The starting design was a 63-residue minibinder modelled against a bacterial HTH merR-type domain-containing protein. Every structure and binding outcome described here came from computational prediction, and none was measured.

Starting design: SEEEAKKQLAKDFIQVLYYLYLLQGEEFDGDQAEEDQAYVEELANLVGRPYFGKDVNLEDFAQ

Target: MARITEGTLAIGEISRLVGLSQRTIRYYEEIGLLHSVRRIENGKRVYTDHDVRRLKFINRLKVLGLSLAEMVELEKIYRKQRNNREILPKLLEILDERAAQIDERVSQLVALKKEIREYQQRLRNKVLDGANQEEPGTTGEEMHT

Predicted complex (target, then binder):
Amino acid sequence: MARITEGTLAIGEISRLVGLSQRTIRYYEEIGLLHSVRRIENGKRVYTDHDVRRLKFINRLKVLGLSLAEMVELEKIYRKQRNNREILPKLLEILDERAAQIDERVSQLVALKKEIREYQQRLRNKVLDGANQEEPGTTGEEMHT
Amino acid sequence: SEEEAKKQLAKDFIQVLYYLYLLQGEEFDGDQAEEDQAYVEELANLVGRPYFGKDVNLEDFAQ
Repeated sequence: MARITEGTLAIGEISRLVGLSQRTIRYYEEIGLLHSVRRIENGKRVYTDHDVRRLKFINRLKVLGLSLAEMVELEKIYRKQRNNREILPKLLEILDERAAQIDERVSQLVALKKEIREYQQRLRNKVLDGANQEEPGTTGEEMHT
Repeated sequence: SEEEAKKQLAKDFIQVLYYLYLLQGEEFDGDQAEEDQAYVEELANLVGRPYFGKDVNLEDFAQ
């Protein structure tokens, strides 16, 4: 019965735990997002619980909206500083930008709703009057909220 | 809704903070690391309080 080192994972196991393909995990190693110590047990690469938490952190950064390039930049800063002091202001800047985008999108949807309502009213009036209006205008960018 | 979107954004941000907290505690030692972790917890509470009505428990964001 083969011995299993506590806290080590094969690439298939870590792939399942973090919801990333094995190809993606190896790619993250290549570009420097995952700095695991290269470990080989029984001829295969092994990963740790730390690697799981690192990949989950990366997954959360993606959900927050960071690009791959932005994540690589954050990783370089994180390794250099050995603390959170420079990363947190950058993450807060992203949070503020995302919050502002939500506000802007809501404003755009309100404006579109108003334009759609006005267009529908013009169509209703045109039908009721039997008018020979030829061009109902629909302009603007808004979606229902 | 706008409120639901902002609550989800807050949750997403706190999930980033949770993993940063764990990584900080694992990769660094000493009083500075403990201060950084405490700051991350305080930030999570500030971001989360308007939407959850109390301080957050970071372990609830392990997903």

The binder's first helix made most of the interface. In its middle, L9, F13, V16, Y19 and L20 lay along a largely hydrophobic target surface that included F57, L61, L64, L88, L91, L92 and L95. Salt bridges flanked this stretch, from binder K6 to target D103 and from binder E26 to target R53. Binder F28, in the following loop, rested on target Y78, R82 and N83, and the second helix ran past target R85, L88 and L92.

Mutant 1 combined E26D, E41M and L43V, and was predicted to bind better than the starting design. The shorter D26 kept the hydrogen bond to target H50 and the salt bridge to target R53, and V43 still touched target L92. Position 41 had no steady contact with the target before or after, while binder D36 lost its salt bridge to target R85. These contacts did not explain the gain. All three edits were carried forward as the best design so far.

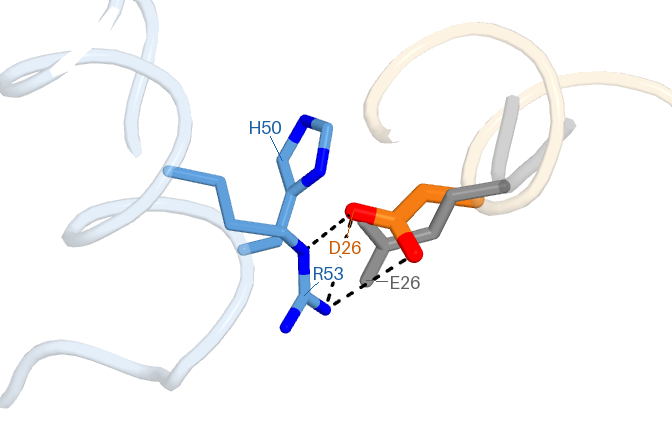
E26D beside target H50 and R53, with the old side chain in gray, the new one in orange and target residues in blue. Only one of the repeated predictions is pictured each time, with dashes for its possible hydrogen bonds; some don't hold up in repeat predictions, and the text doesn't count them.

Mutant 2 carried K6N, D26N and E27M, which in the model made a far looser binder than the best design so far. N6 gave up the salt bridge to target D103 and only grazed that region. N26 lost its bonds to target H50 and R53, and M27 leaned on target Y78 without the glutamate's hydrogen bonds. Stripping charged anchors from both ends of the helix probably caused the drop, though the share of each edit was unknown.

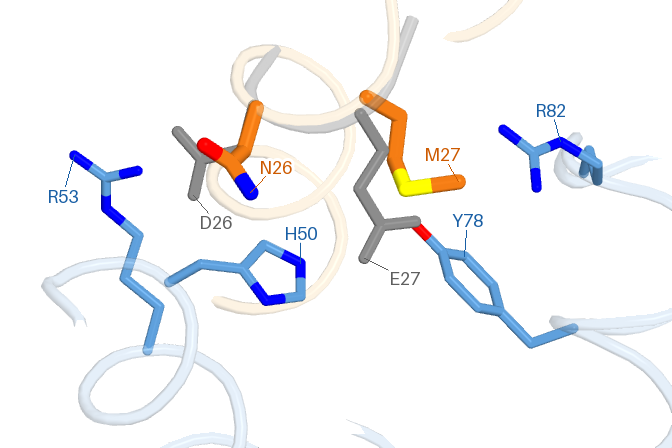
E27M and D26N with target H50, R53, Y78 and R82.

For mutant 3, A5F with D36S, the predicted interface was about as good as that of the best design so far. F5 touched target I102 as alanine had, so the ring found no new partner. S36 stopped packing against target N83 and N84 but kept the hydrogen bond from its backbone to N84, and binder Y39 picked up contact with that same asparagine. Neither edit was kept.

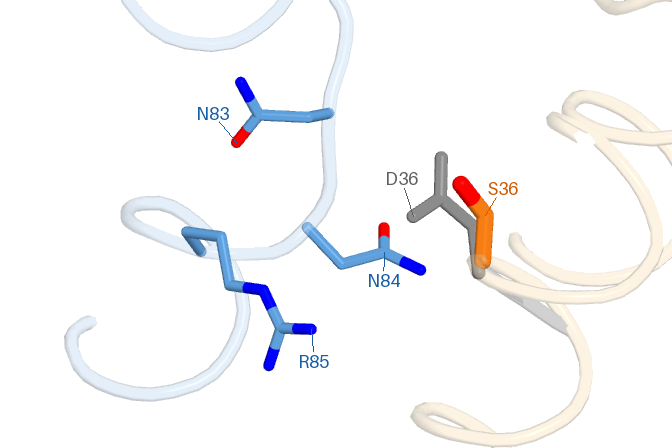
D36S with target N83, N84 and R85.

With F13L and L23Y, the modelled complex of mutant 4 appeared far less stable than the best design so far. Binder F13 had sat among target L64, L91, L92 and L95, and binder L23 against target R53, R54 and F57. The mutant could not be placed reliably, so there were no new contacts to read. Leucine may have underfilled the first site, or tyrosine crowded the second.

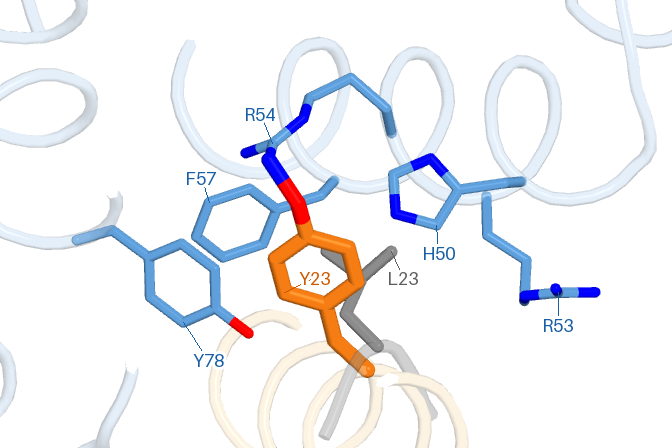
L23Y with target H50, R53, R54, F57 and Y78.

Mutant 5, F13Y alone, gave weaker computed binding than the best design so far. The ring still met target L64, L91 and L95, but its packing on target L92 gave way to a hydrogen bond with that residue's backbone. Burying a hydroxyl among leucines means stripping it of water, and the new bond probably did not repay that cost. F13 stayed.

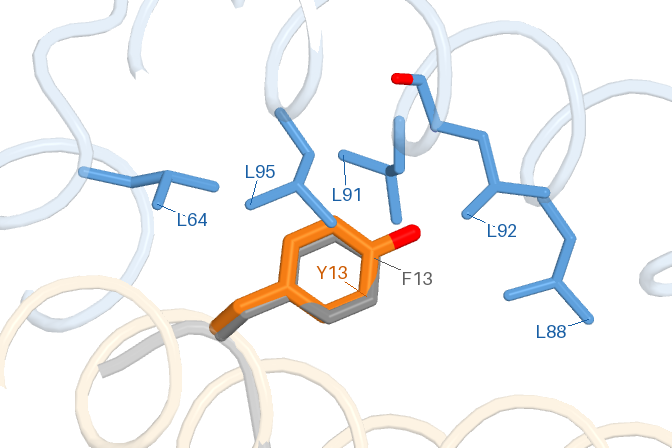
F13Y with target L64, L88, L91, L92 and L95.

Mutant 6, D36Q, was predicted to bind better than the best design so far. Q36 kept the aspartate's contacts with target N83 and N84 and added hydrogen bonds to both the side chain and the backbone of N84. Glutamine reaches farther than aspartate and can donate hydrogen bonds as well as accept them, which plausibly suited this target loop. D36Q was carried forward.

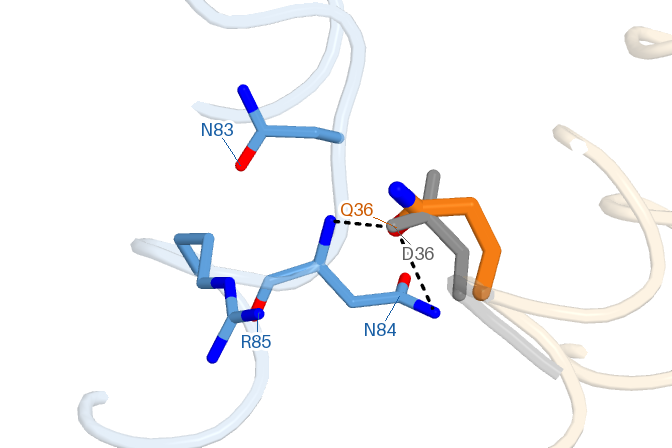
D36Q with target N83, N84 and R85.

In mutant 7, Q15Y was expected to make the binder neither tighter nor looser than the best design so far. Q15 had both lain against target R60 and hydrogen-bonded to it, whereas Y15 kept only the packing. An aromatic ring can sit favorably against arginine, which may have offset the lost bond. The edit was not kept.

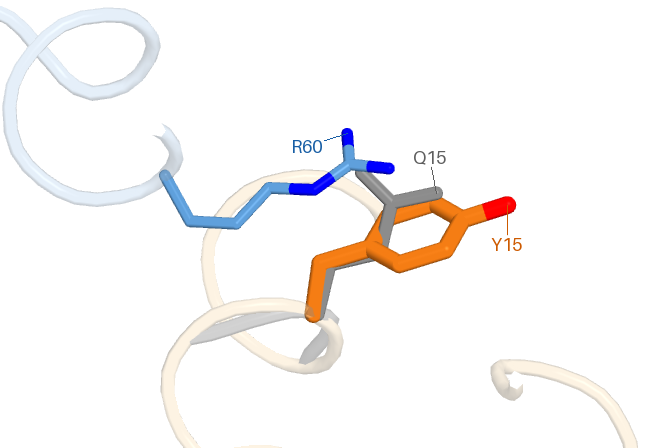
Q15Y with target R60.

For mutant 8, Y39E with P50K, the predicted interface was better than that of the best design so far. Y39 had rested on target N84, R85 and L88, and E39 replaced that packing with a hydrogen bond to N84. K50 just brushed target D96, where proline had made no steady contact. Binder V16 gained contact with target L91 and binder V40 with target L88, while binder L20 drew away from target F57 and L88, and binder E27 from target Y78. The new hydrogen bond or the removal of a proline from the second helix could have helped, but the two were not separated. Both edits were carried forward.

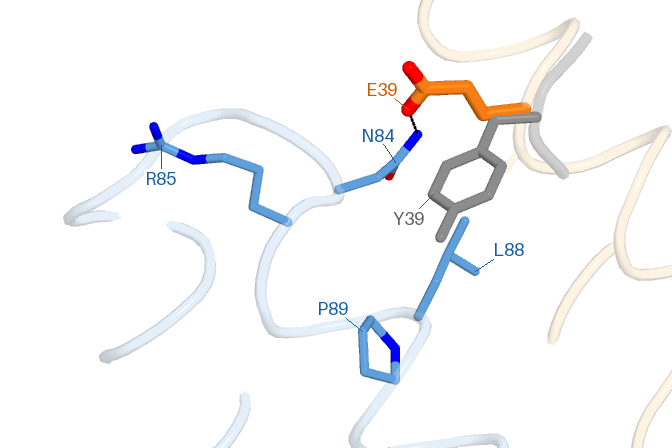
Y39E with target N84, R85, L88 and P89.

Carrying E39Q, the modelled complex of mutant 9 appeared about as stable as the best design so far. Q39 hydrogen-bonded to target N84 just as E39 had, suggesting that a polar group of this length was enough and the negative charge mattered little. E39 stayed.

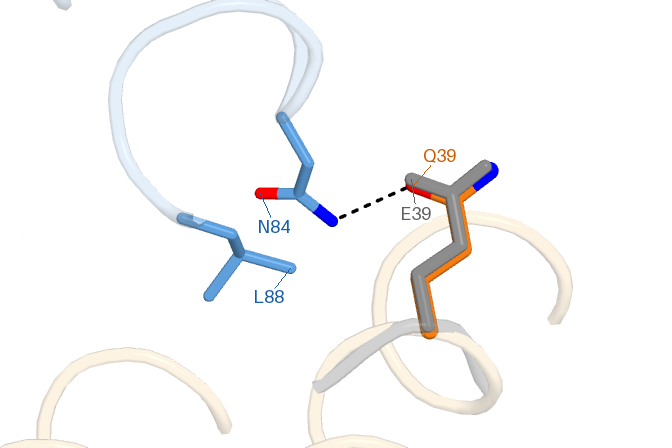
E39Q with target N84 and L88.

Mutant 10 combined Q15E, Y19F and F28D, and its computed binding was weaker than that of the best design so far. E15 formed a salt bridge with target R60, and F19 kept the tyrosine's contacts with target K56, F57 and R60. D28, however, lost the ring's hold on target Y78 and R82, and neighboring binder E27 let go of target H50. The loop edit looked the likeliest cause, although it was not tested alone.

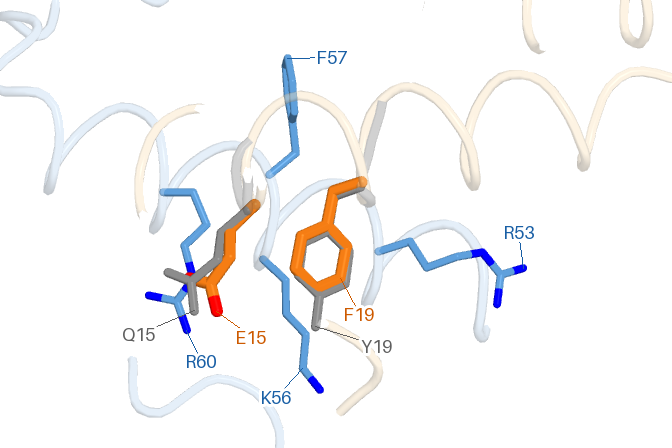
Y19F and Q15E with target R53, K56, F57 and R60.

In mutant 11, L17R and F28Y were predicted to make a far looser binder than the best design so far. No dependable bound arrangement emerged. L17 had lain at the fringe of target L88 and L91, so arginine may have pushed a charge into hydrophobic surroundings or disturbed the binder's own fold. F28Y added a hydroxyl to the ring that had met target Y78 and R82, and its part could not be judged.

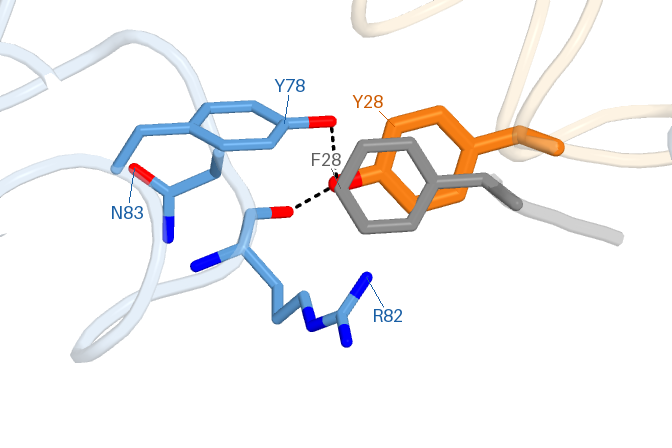
F28Y with target Y78, R82 and N83.

For mutant 12, L9P, the computed interface was roughly equal to that of the best design so far. P9 kept contact with target R98 and I102 but lost L95 and A99. Binder K6, D12 and L20 gained contacts with target A99, L64 and F57, respectively, which perhaps compensated. Proline usually strains a helix, so this tolerance deserved caution. The edit was not kept.

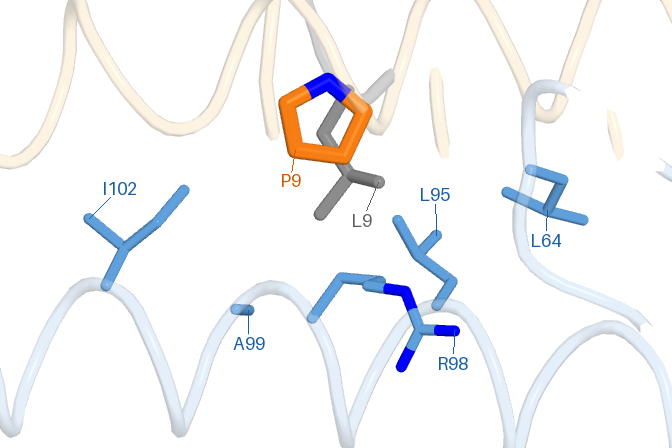
L9P with target L64, L95, R98, A99 and I102.

With A5I and K6H, the predicted complex of mutant 13 appeared about as stable as the best design so far. I5 touched only target I102, like the alanine before it. H6 traded the salt bridge to target D103 for a hydrogen bond and added packing on target A99, so a polar link to D103 survived in another form. Neither edit was kept.

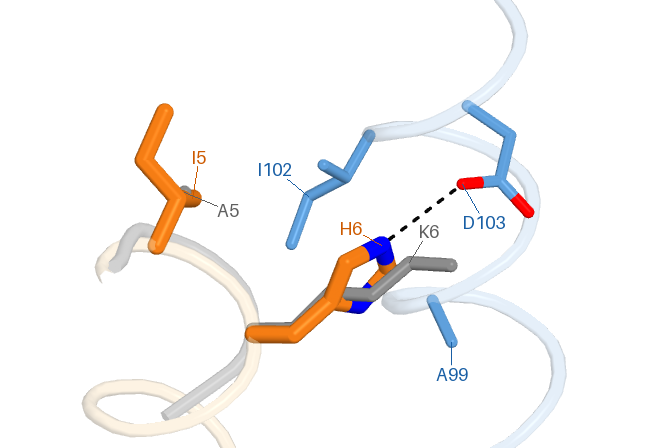
K6H and A5I with target A99, I102 and D103.

Mutant 14, Q36N, left computed binding about level with the best design so far. The shorter amide lost contact with target N83 but kept its backbone hydrogen bond to target N84. Binder E39 and V40 lost their contacts, while binder L20, Q24 and D26 gained others. By this stage Q36 no longer showed its extra hydrogen bonds to N84, which may explain why shortening it cost little. Q36 stayed.

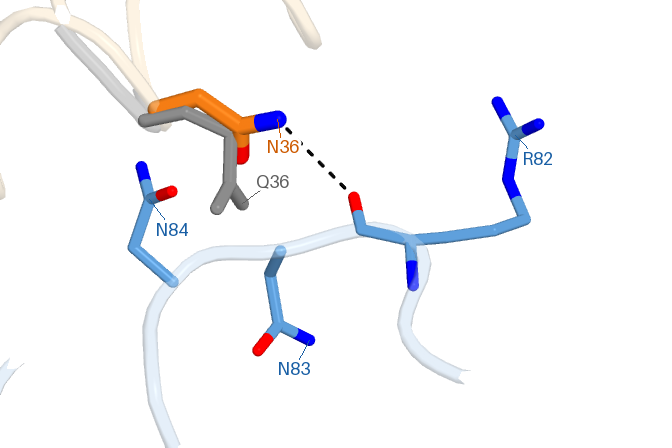
Q36N with target R82, N83 and N84.

Mutant 15, with A5Y, D26R and V40T, was predicted to bind worse than the best design so far. R26 put a positive charge beside target R53, where aspartate had made a salt bridge, and lost the hydrogen bond to target H50. T40 exchanged packing on target L88 for a hydrogen bond to target N84, and Y5 still touched target I102. Charge repulsion was the most obvious suspect, but the change at position 40 could also have contributed.

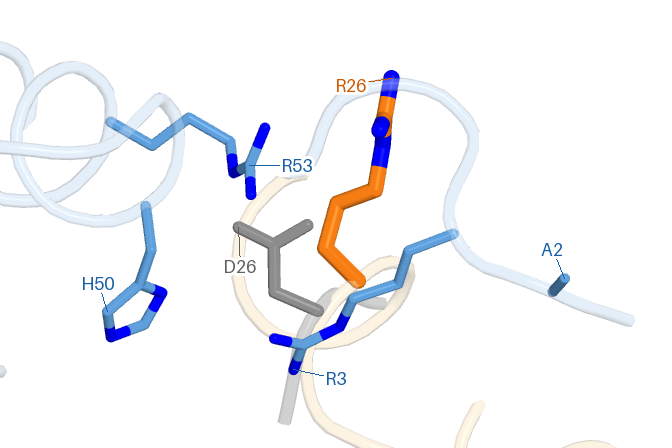
D26R with target A2, R3, H50 and R53.

In mutant 16, E2L made the modelled binder neither tighter nor looser than the best design so far. Leucine kept the contact with target V106 and removed a negative charge from the vicinity of target D103. That repulsion, at the very tip of the helix, had apparently cost little. The edit was not kept.

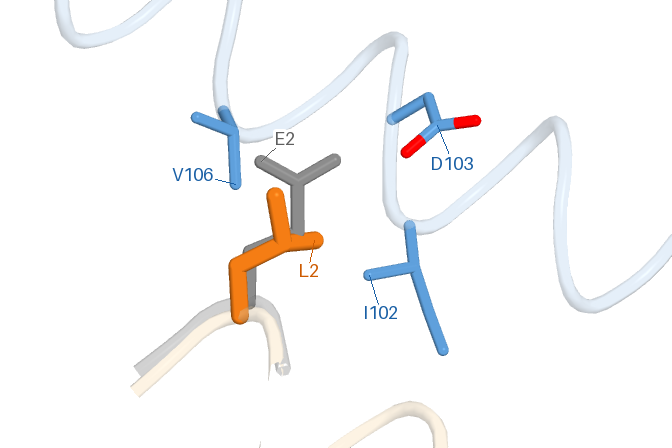
E2L with target I102, D103 and V106.

For mutant 17, V40M, the predicted interface was worse than that of the best design so far. M40 met target L88 as valine had, and binder L20 and E27 gained packing on target F57 and Y78, so the contacts did not account for the loss. The longer, more flexible side chain may have fitted the space less well.

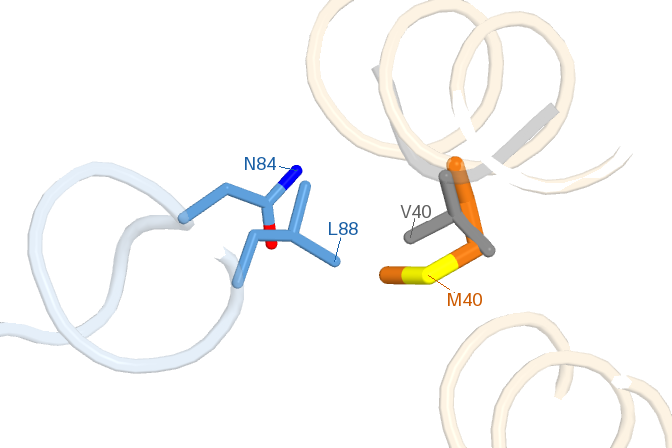
V40M with target N84 and L88.

Carrying K6R, Y19W and K50R, the computed complex of mutant 18 appeared about as stable as the best design so far. R6 kept the salt bridge to target D103 but left target I102. W19 held the tyrosine's contacts and also reached target R53, and binder R50 formed a salt bridge with target D96. The added contacts brought no net gain, and none of the edits was kept.

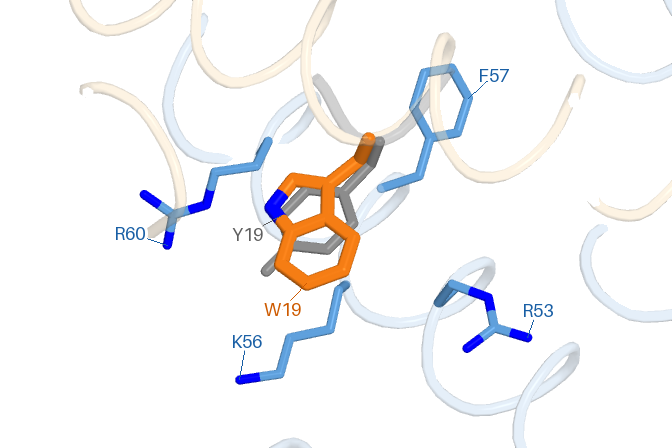
Y19W with target R53, K56, F57 and R60.

Mutant 19, Y19D with E39I, gave weaker computed binding than the best design so far. D19 formed a salt bridge with target R60 and still touched F57, but no longer lay along target K56 and R60. I39 rested on target N84 and R85 without the hydrogen bond to N84. Binder D12, V16 and L20 also lost contact with target V63, L91 and Y78, respectively. The new polar contacts apparently could not make up for the missing ring, the missing hydrogen bond, or both.

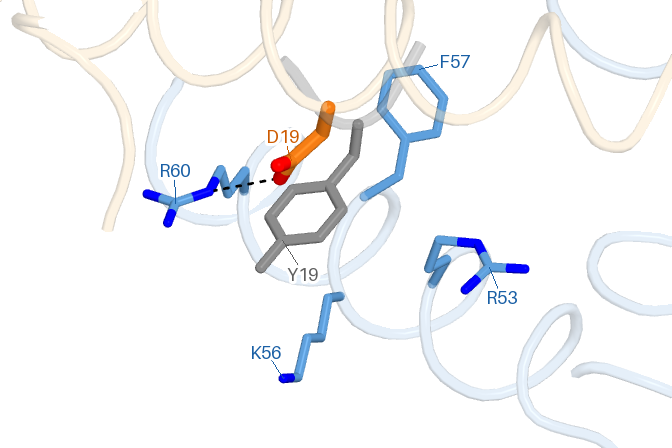
Y19D with target R53, K56, F57 and R60.

The best design overall was mutant 8, which carried E26D, D36Q, Y39E, E41M, L43V and P50K. It was predicted to bind far better than the starting design, and its interface was modelled with confidence.

Final design: SEEEAKKQLAKDFIQVLYYLYLLQGDEFDGDQAEEQQAEVMEVANLVGRKYFGKDVNLEDFAQ

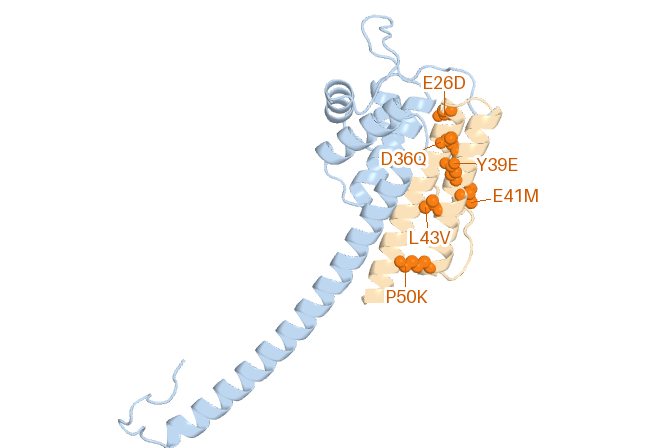
The whole final complex, with the target in pale blue, the binder in pale orange and the side chains that differ from the start as orange spheres.

Taken together, the predictions favored a first helix with a hydrophobic center: binder F13 among target L64, L91, L92 and L95, and binder V16, Y19 and L23 around target F57. Phenylalanine did better than tyrosine at position 13. An aromatic ring seemed useful at position 19, where tryptophan was tolerated, and at position 28, against target Y78 and R82. The favored designs also kept an acid at position 26 facing target H50 and R53, glutamate at 27, and a partner for target D103 at 6. The evidence for these rings and anchors, F13 aside, came from combined edits.

On the second helix, the predictions favored an amide at position 36 and glutamate or glutamine at 39, both near target N84, with a compact valine at 40 against target L88. Positions 2, 5 and 15 accepted other side chains without gain. The clearest things to avoid were a hydroxyl on the ring at 13 and methionine at 40. The combined mutants also argued against neutralizing the charged anchors together, putting arginine at 17 or 26, replacing the rings at 19 or 28 with aspartate, and pairing a smaller residue at 13 with a bulkier one at 23.